# Refining a helical minibinder against a Nitrosomonas zinc protease

A phenylalanine sits on a strand of the target, an ATP-dependent zinc protease from Nitrosomonas sp., with a valine, several acidic side chains and a proline-rich loop around it. A 63-residue minibinder lays two helices across this site.

Target sequence: MLEKNDSENLPEAIQDSAKKTCSCDSNLDEETKKKLSDITETRTKTLLGGIENVFLDPPGMEFSARIDTGAQTSSLNALDIVEFERDGKPFVKFNLIHPFTGDKLELTRRLRRHVRIKGRGGRESHRRPVVKIRVVLADIDEQINFTLEDRSRFKHQILIGRNLLQDLAIVDVSRRNVATPKTENSDTASEIK

Starting binder: QELLEGLSADEARMYRYYQRMAERYAKYYGANPEKYRKYFEKFFRRFIEARRRRREAEEAEEQ

The predicted pose of the binder on its target:
């Protein structure tokens, strides 16, 4: 049996450890943590536009996202979804689409739960898996739930809902890329490949 | 480097955290480490500027 650290697609337990090393509040010294805690009592909300660039970890890339205050939960374009069990724990394997090359990026994440989505015509309900992924958007750095679904026909592969926005952000729907100005012609994700 | 020279102590710790994440992904993708570092620095600069702006506003409101 292989050690749990041999997988290139790290289990969520390992990802939880990686989150602990994030530059968010959990990695700051005690004096800084206290100062940040005092400030967050009246935290000024981050101003976002209706479209922003969000960084996802995994896969370590930015994606264009619709910022949607009308949605309770966030959604992520995912293809080729396969659920499985390993050592008594549920997982889901799926492909993201590279935002510029179109290549498939395979991820494996701990399956957190399912949500029920009503099928067309109302006859069948469809269950969609939910995974947790870290999002960095402007100065927000949070691990949140994403519902996985095929969003290939939409311009933006990510929808960010209130599970990120609540208490942290104000959205000006008339503007785009307020907090994350576009990188012209030398998009950061394309530079990785 | 030049980015590090302008950071507070807590910002430098955040930079090192994100730098380690960038190195992990560069290794995973077999990417040129220098190109991925430049990618990370663009992202980190936006992050820190947004954070500084928000914190300055909060500190002003607390006075």

All structures and binding outcomes here come from computation, and none has been measured. Each step is compared with the baseline, the best design so far, and every change is made in the binder.

## Step 1: p.Tyr25Lys

Binder Tyr25, in helix 1, hydrogen-bonds to target Asp57 and lies along the stretch from there to Gly60. The prediction for lysine here is a probable loss in affinity. The variant cannot be placed reliably, suggesting that a positive charge near Asp57 does not make up for the ring. The baseline stays.

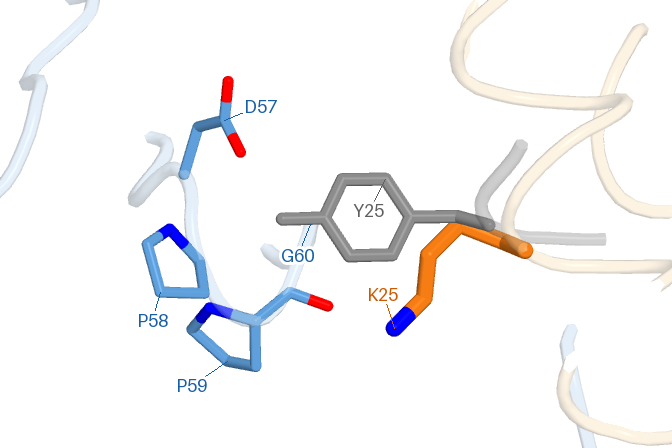
The p.Tyr25Lys variant is laid onto the earlier pose beside target Asp57, Pro58, Pro59 and Gly60, with the old side chain gray, the new one orange and target residues blue. The close-ups each come from a single predicted structure, whose polar contacts are dashed; some don't hold up in repeat predictions, and the text doesn't count them.

## Step 2: p.Asp10Arg

Binder Asp10, in helix 1, has no lasting contact with the target. Arginine here is predicted to be highly beneficial for binding and enters the baseline.

Arg10 only grazes target Asp141, but the binder shifts. Its Met14 now meets target Val136 and Asp141, and its Tyr17 meets target Phe55. Hydrogen bonds from binder Tyr17, Tyr18 and Tyr25 to target Arg134, Asp141 and Asp57, respectively, disappear. Reversing the charge may relieve repulsion from this acidic surface and allow better packing.

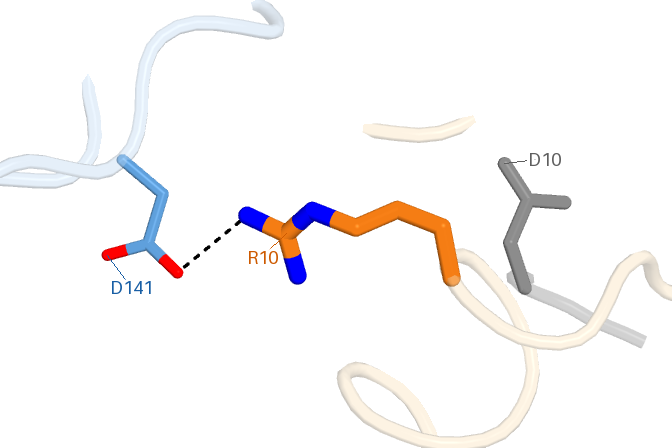
The p.Asp10Arg change is shown near target Asp141, with the old binder laid onto the new pose.

## Step 3: p.Tyr25Arg

Binder Tyr25 now hydrogen-bonds to the backbone of target Pro59. In this binder, arginine in its place sharply reduces predicted binding and is discarded. No dependable pose emerges. Arginine can donate hydrogen bonds, but its flexible, charged chain probably fits the loop less well than tyrosine does.

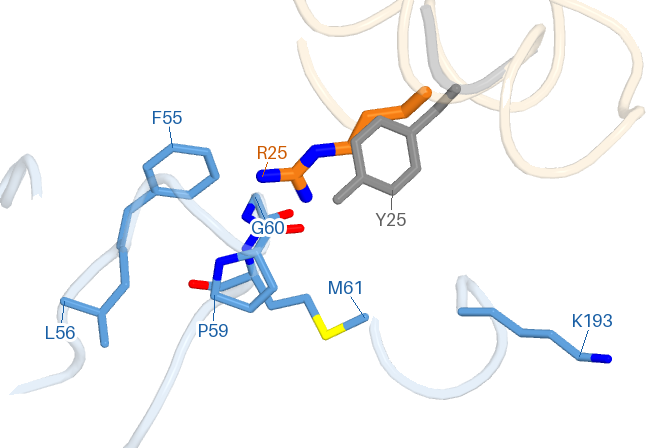
The p.Tyr25Arg variant is laid onto the earlier pose among target Phe55, Leu56, Pro59, Gly60, Met61 and Lys193.

## Step 4: p.Tyr18Phe

Binder Tyr18, in helix 1, rests against target Phe55, and phenylalanine removes only its hydroxyl. The model points to a gain in affinity, so the change is kept. Phe18 contacts target Val136 as well as Phe55, while binder Tyr39 gains a hydrogen bond to the backbone of target Glu62. The hydroxyl, having lost its target partner in step 2, was probably a burden in this nonpolar patch.

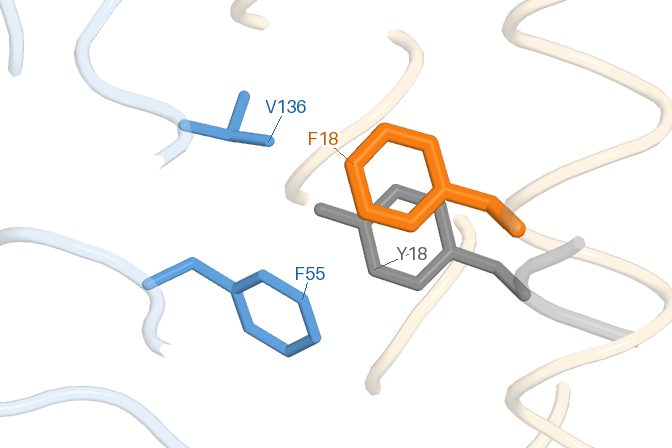
The p.Tyr18Phe change is shown with target Phe55 and Val136.

## Step 5: p.Tyr25Lys

In the updated baseline, binder Tyr25 again hydrogen-bonds to target Asp57 and lies against Asp57, Pro59 and Gly60. Lysine is expected to be strongly detrimental to binding, and tyrosine stays. The model finds no convincing placement, which again suggests that the loop needs the ring's broad surface.

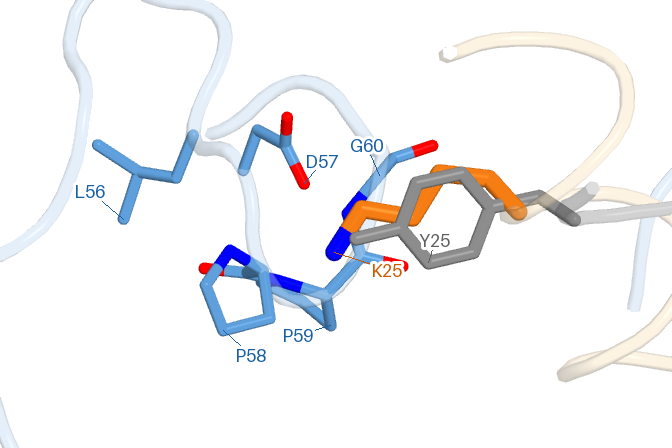
The p.Tyr25Lys variant is overlaid on the earlier pose beside target Leu56 through Gly60.

## Step 6: p.Phe47Met

Binder Phe47, in helix 2, leans on Asp139 in a target loop. Methionine here greatly weakens computed binding and is not kept. The resulting pose is uncertain. Since both side chains are nonpolar, the rigid shape of phenylalanine may matter more than hydrophobicity alone.

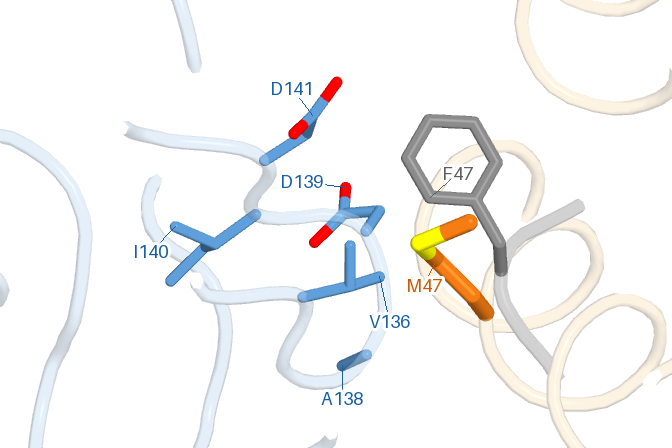
The p.Phe47Met variant is laid onto the earlier pose near target Val136 and Ala138 through Asp141.

## Step 7: p.Arg55Leu

Binder Arg55, late in helix 2, just brushes target Glu41. With leucine, the prediction is probably no real difference in affinity, and the baseline stands. Leu55 has no steady partner, the binder shifts, and its Tyr39 loses the hydrogen bond to the backbone of target Glu62. Position 55 appears too peripheral to contribute much.

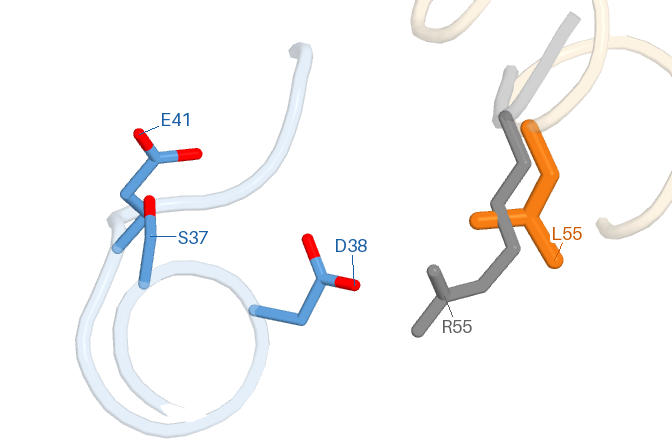
The p.Arg55Leu change is shown with target Ser37, Asp38 and Glu41.

## Step 8: p.Lys38Glu, p.Phe40Tyr and p.Phe43Ile

In binder helix 2, Lys38 has no steady target contact, Phe40 touches target Phe55 and Gly60, and Phe43 touches target Phe55 and Glu62. Changing them to glutamate, tyrosine and isoleucine, respectively, is predicted to benefit binding, and all three are carried forward.

Glu38 stays clear of the target, while Tyr40 and Ile43 keep their predecessors' partners. Tyr40 adds a hydrogen bond to the backbone of target Gly60. Binder Tyr36 gains one to the backbone of target Lys193, and binder Lys42 loses a salt bridge to target Glu62. The new hydroxyl may help by adding a bond without sacrificing packing, but no single change can be credited.

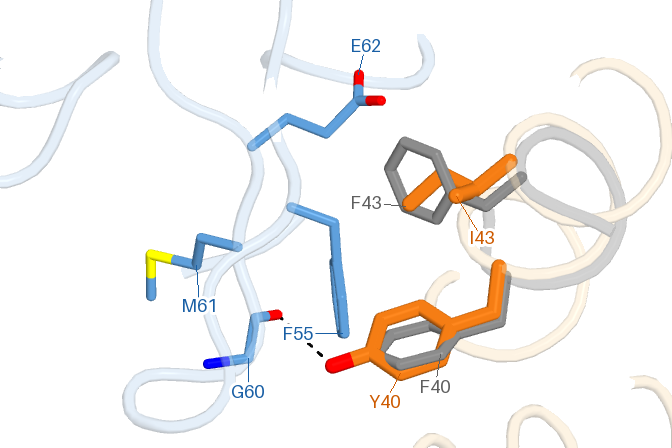
The p.Phe40Tyr and p.Phe43Ile changes are shown with target Phe55, Gly60, Met61 and Glu62.

## Step 9: p.Met14Ile, p.Tyr25His and p.Tyr40His

Isoleucine replaces binder Met14, which contacts target Val136 and Asp141. Histidines replace binder Tyr25, at target Asp57, Pro59 and Gly60, and binder Tyr40, at target Phe55 and Gly60. Together they severely reduce modelled binding, and none is kept.

Ile14 loses steady contact, His25 holds only a hydrogen bond to the backbone of target Gly60, and His40 preserves the tyrosine's contacts. The binder shifts, bringing its Phe47 against target Val136 and Asp141, while its Tyr29, Tyr36 and Arg54 lose interactions with target Pro59, Lys193 and Lys45, respectively. Poorer packing along helix 1 is a plausible cause, though the effects cannot be separated.

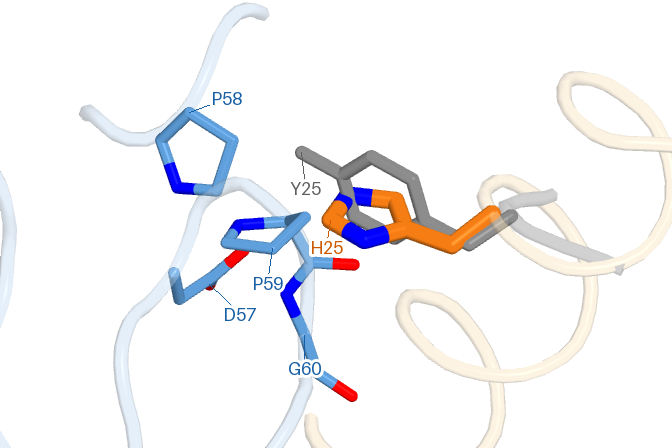
The p.Tyr25His change is shown beside target Asp57 through Gly60, with the old binder laid onto the new pose.

## Step 10: p.Arg54Asp

Binder Arg54, in helix 2, runs along target Thr44, Lys45 and Thr46 and forms a salt bridge with target Asp139. The forecast for aspartate is a large loss in affinity, so arginine remains. The variant has no trustworthy pose. A short, acidic side chain would presumably forfeit the packing and repel Asp139.

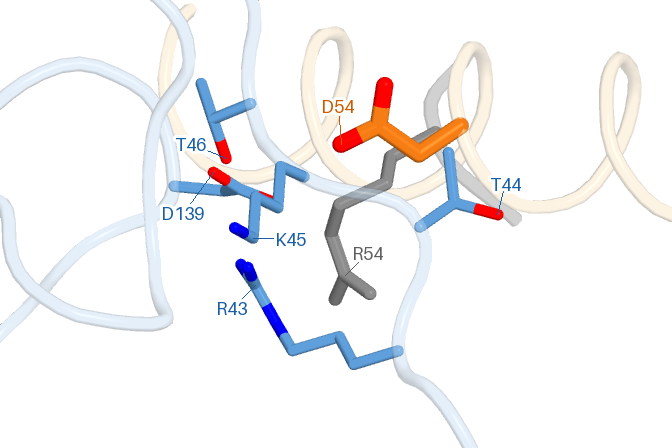
The p.Arg54Asp variant is laid onto the earlier pose near target Arg43 through Thr46 and Asp139.

## Step 11: p.Tyr25His

Histidine now replaces binder Tyr25, the partner of target Asp57, Pro59 and Gly60, with no accompanying change. Relative to the baseline, this is predicted to be detrimental to binding and is dropped.

In a shifted pose, His25 meets target Ile192 and Lys193. Binder Met21 reaches target Gly60 and binder Tyr40 reaches target Ile192, but binder Tyr29, Tyr36 and Arg54 lose the same interactions as in step 9. The smaller ring seems unable to hold helix 1 in place against the loop.

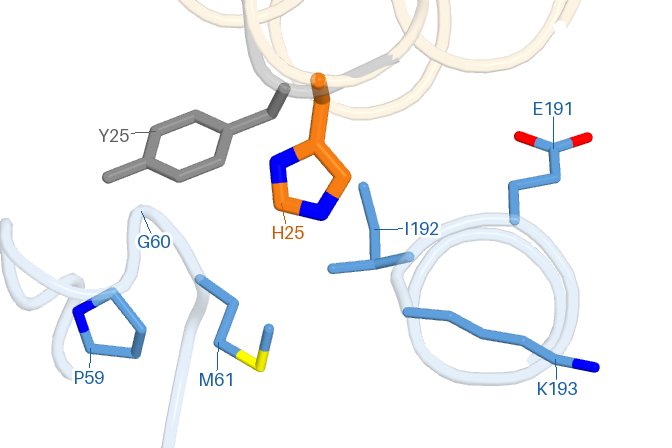
The p.Tyr25His change is shown with target Pro59 through Met61 and Glu191 through Lys193, with the old binder laid onto the new pose.

## Step 12: p.Tyr25Lys, p.Tyr40Phe and p.Arg45Glu

Binder Tyr25 and Tyr40 hydrogen-bond to target Asp57 and Gly60, respectively, while binder Arg45, in helix 2, has no steady target partner. Substituting lysine, phenylalanine and glutamate, in that order, cuts predicted binding steeply, and the baseline is unchanged. No reliable complex results. Lys25 could be enough to explain this, as step 5 suggests, leaving the other changes unresolved.

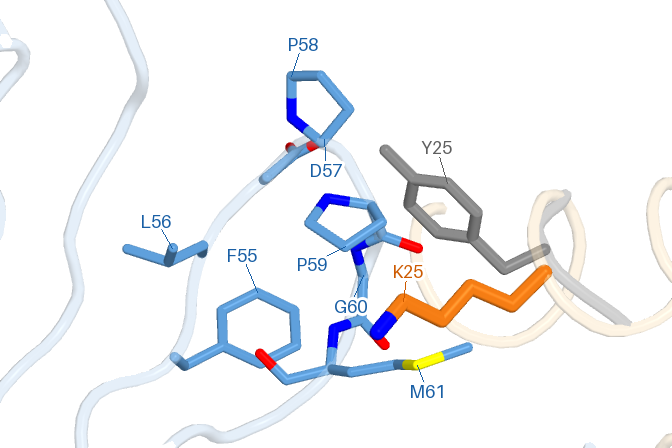
The p.Tyr25Lys change is shown on the earlier pose beside target Phe55 through Met61.

## Step 13: p.Arg51Ser

Binder Arg51, in helix 2, rests against target Asp139. Serine is expected to make little difference to affinity and is not adopted. Ser51 scarcely reaches Asp139, while binder Arg10 gains a hydrogen bond to that residue's backbone. Either the old contact contributes little or the new bond offsets its loss.

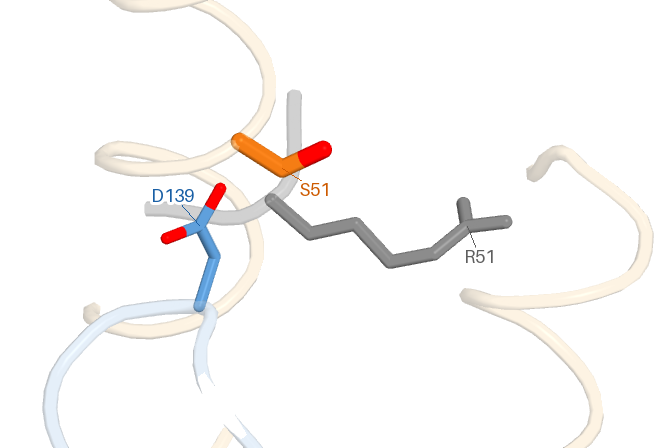
The p.Arg51Ser change is shown with target Asp139.

## Step 14: p.Phe47Lys

Lysine brings a positive charge to the spot where binder Phe47 meets target Asp139. It is predicted to be very harmful to binding, and phenylalanine stays. The model cannot settle on a pose. As with methionine, a flexible chain seems a poor substitute for the ring, even with a complementary charge.

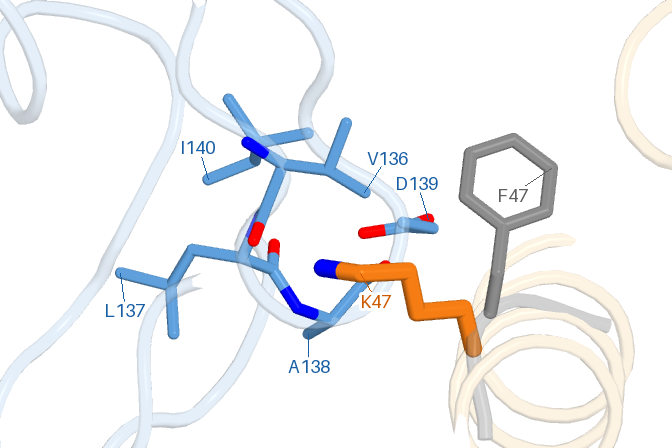
The p.Phe47Lys variant is laid onto the earlier pose beside target Val136 through Ile140.

## Step 15: p.Gly6Asn, p.Tyr25Lys and p.Lys42Arg

Binder Gly6 lies in a loop without steady target contact, binder Tyr25 meets target Asp57, Pro59 and Gly60, and binder Lys42, in helix 2, hydrogen-bonds to target Thr188. Asparagine, lysine and arginine at these positions greatly reduce computed binding, and all are discarded. The pose is too uncertain to supply contacts. Losing Tyr25 may again suffice, so the other changes cannot be judged.

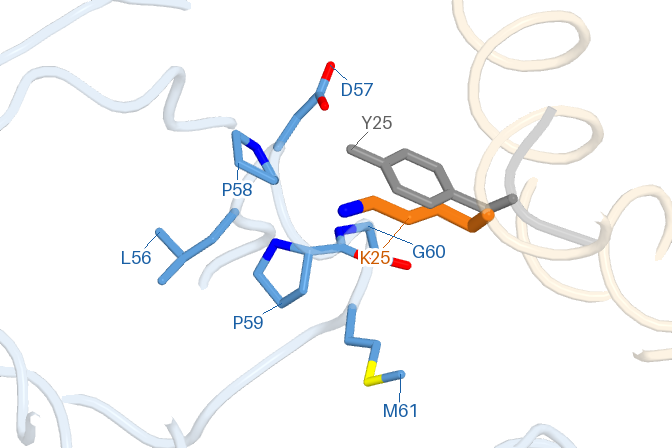
The p.Tyr25Lys change is shown on the earlier pose beside target Leu56 through Met61.

## The resulting design

The best design carries p.Asp10Arg, p.Tyr18Phe, p.Lys38Glu, p.Phe40Tyr and p.Phe43Ile. It is predicted to bind far better than the starting binder, and its interface is modelled with confidence.

Final binder: QELLEGLSAREARMYRYFQRMAERYAKYYGANPEKYREYYEKIFRRFIEARRRRREAEEAEEQ

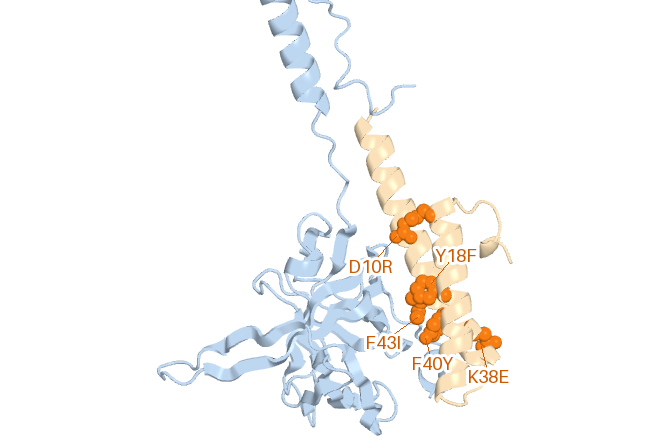
The final complex is shown with the target pale blue, the binder pale orange and side chains that differ from the start as orange spheres.

## What this target wants from a binder

The predictions favor nonpolar cover over target Phe55 and Val136, supplied by binder Met14, Tyr17, Phe18, Tyr40 and Ile43. Phenylalanine is preferred to tyrosine at binder position 18, whereas Glu38, Tyr40 and Ile43 are supported only as a group. The target stretch from Asp57 to Gly60 favors tyrosine at binder position 25. Around target Asp139 and Asp141, the preferred binder residues are phenylalanine at 47, a salt-bridging arginine at 54, and arginine rather than aspartate at 10.

In the binder, the predictions argue against lysine, arginine or histidine at 25, methionine or lysine at 47, and aspartate at 54, while serine at 51 and leucine at 55 are tolerated. Positive charge appears useful beside this target's acidic residues, provided it does not replace a well-seated aromatic ring.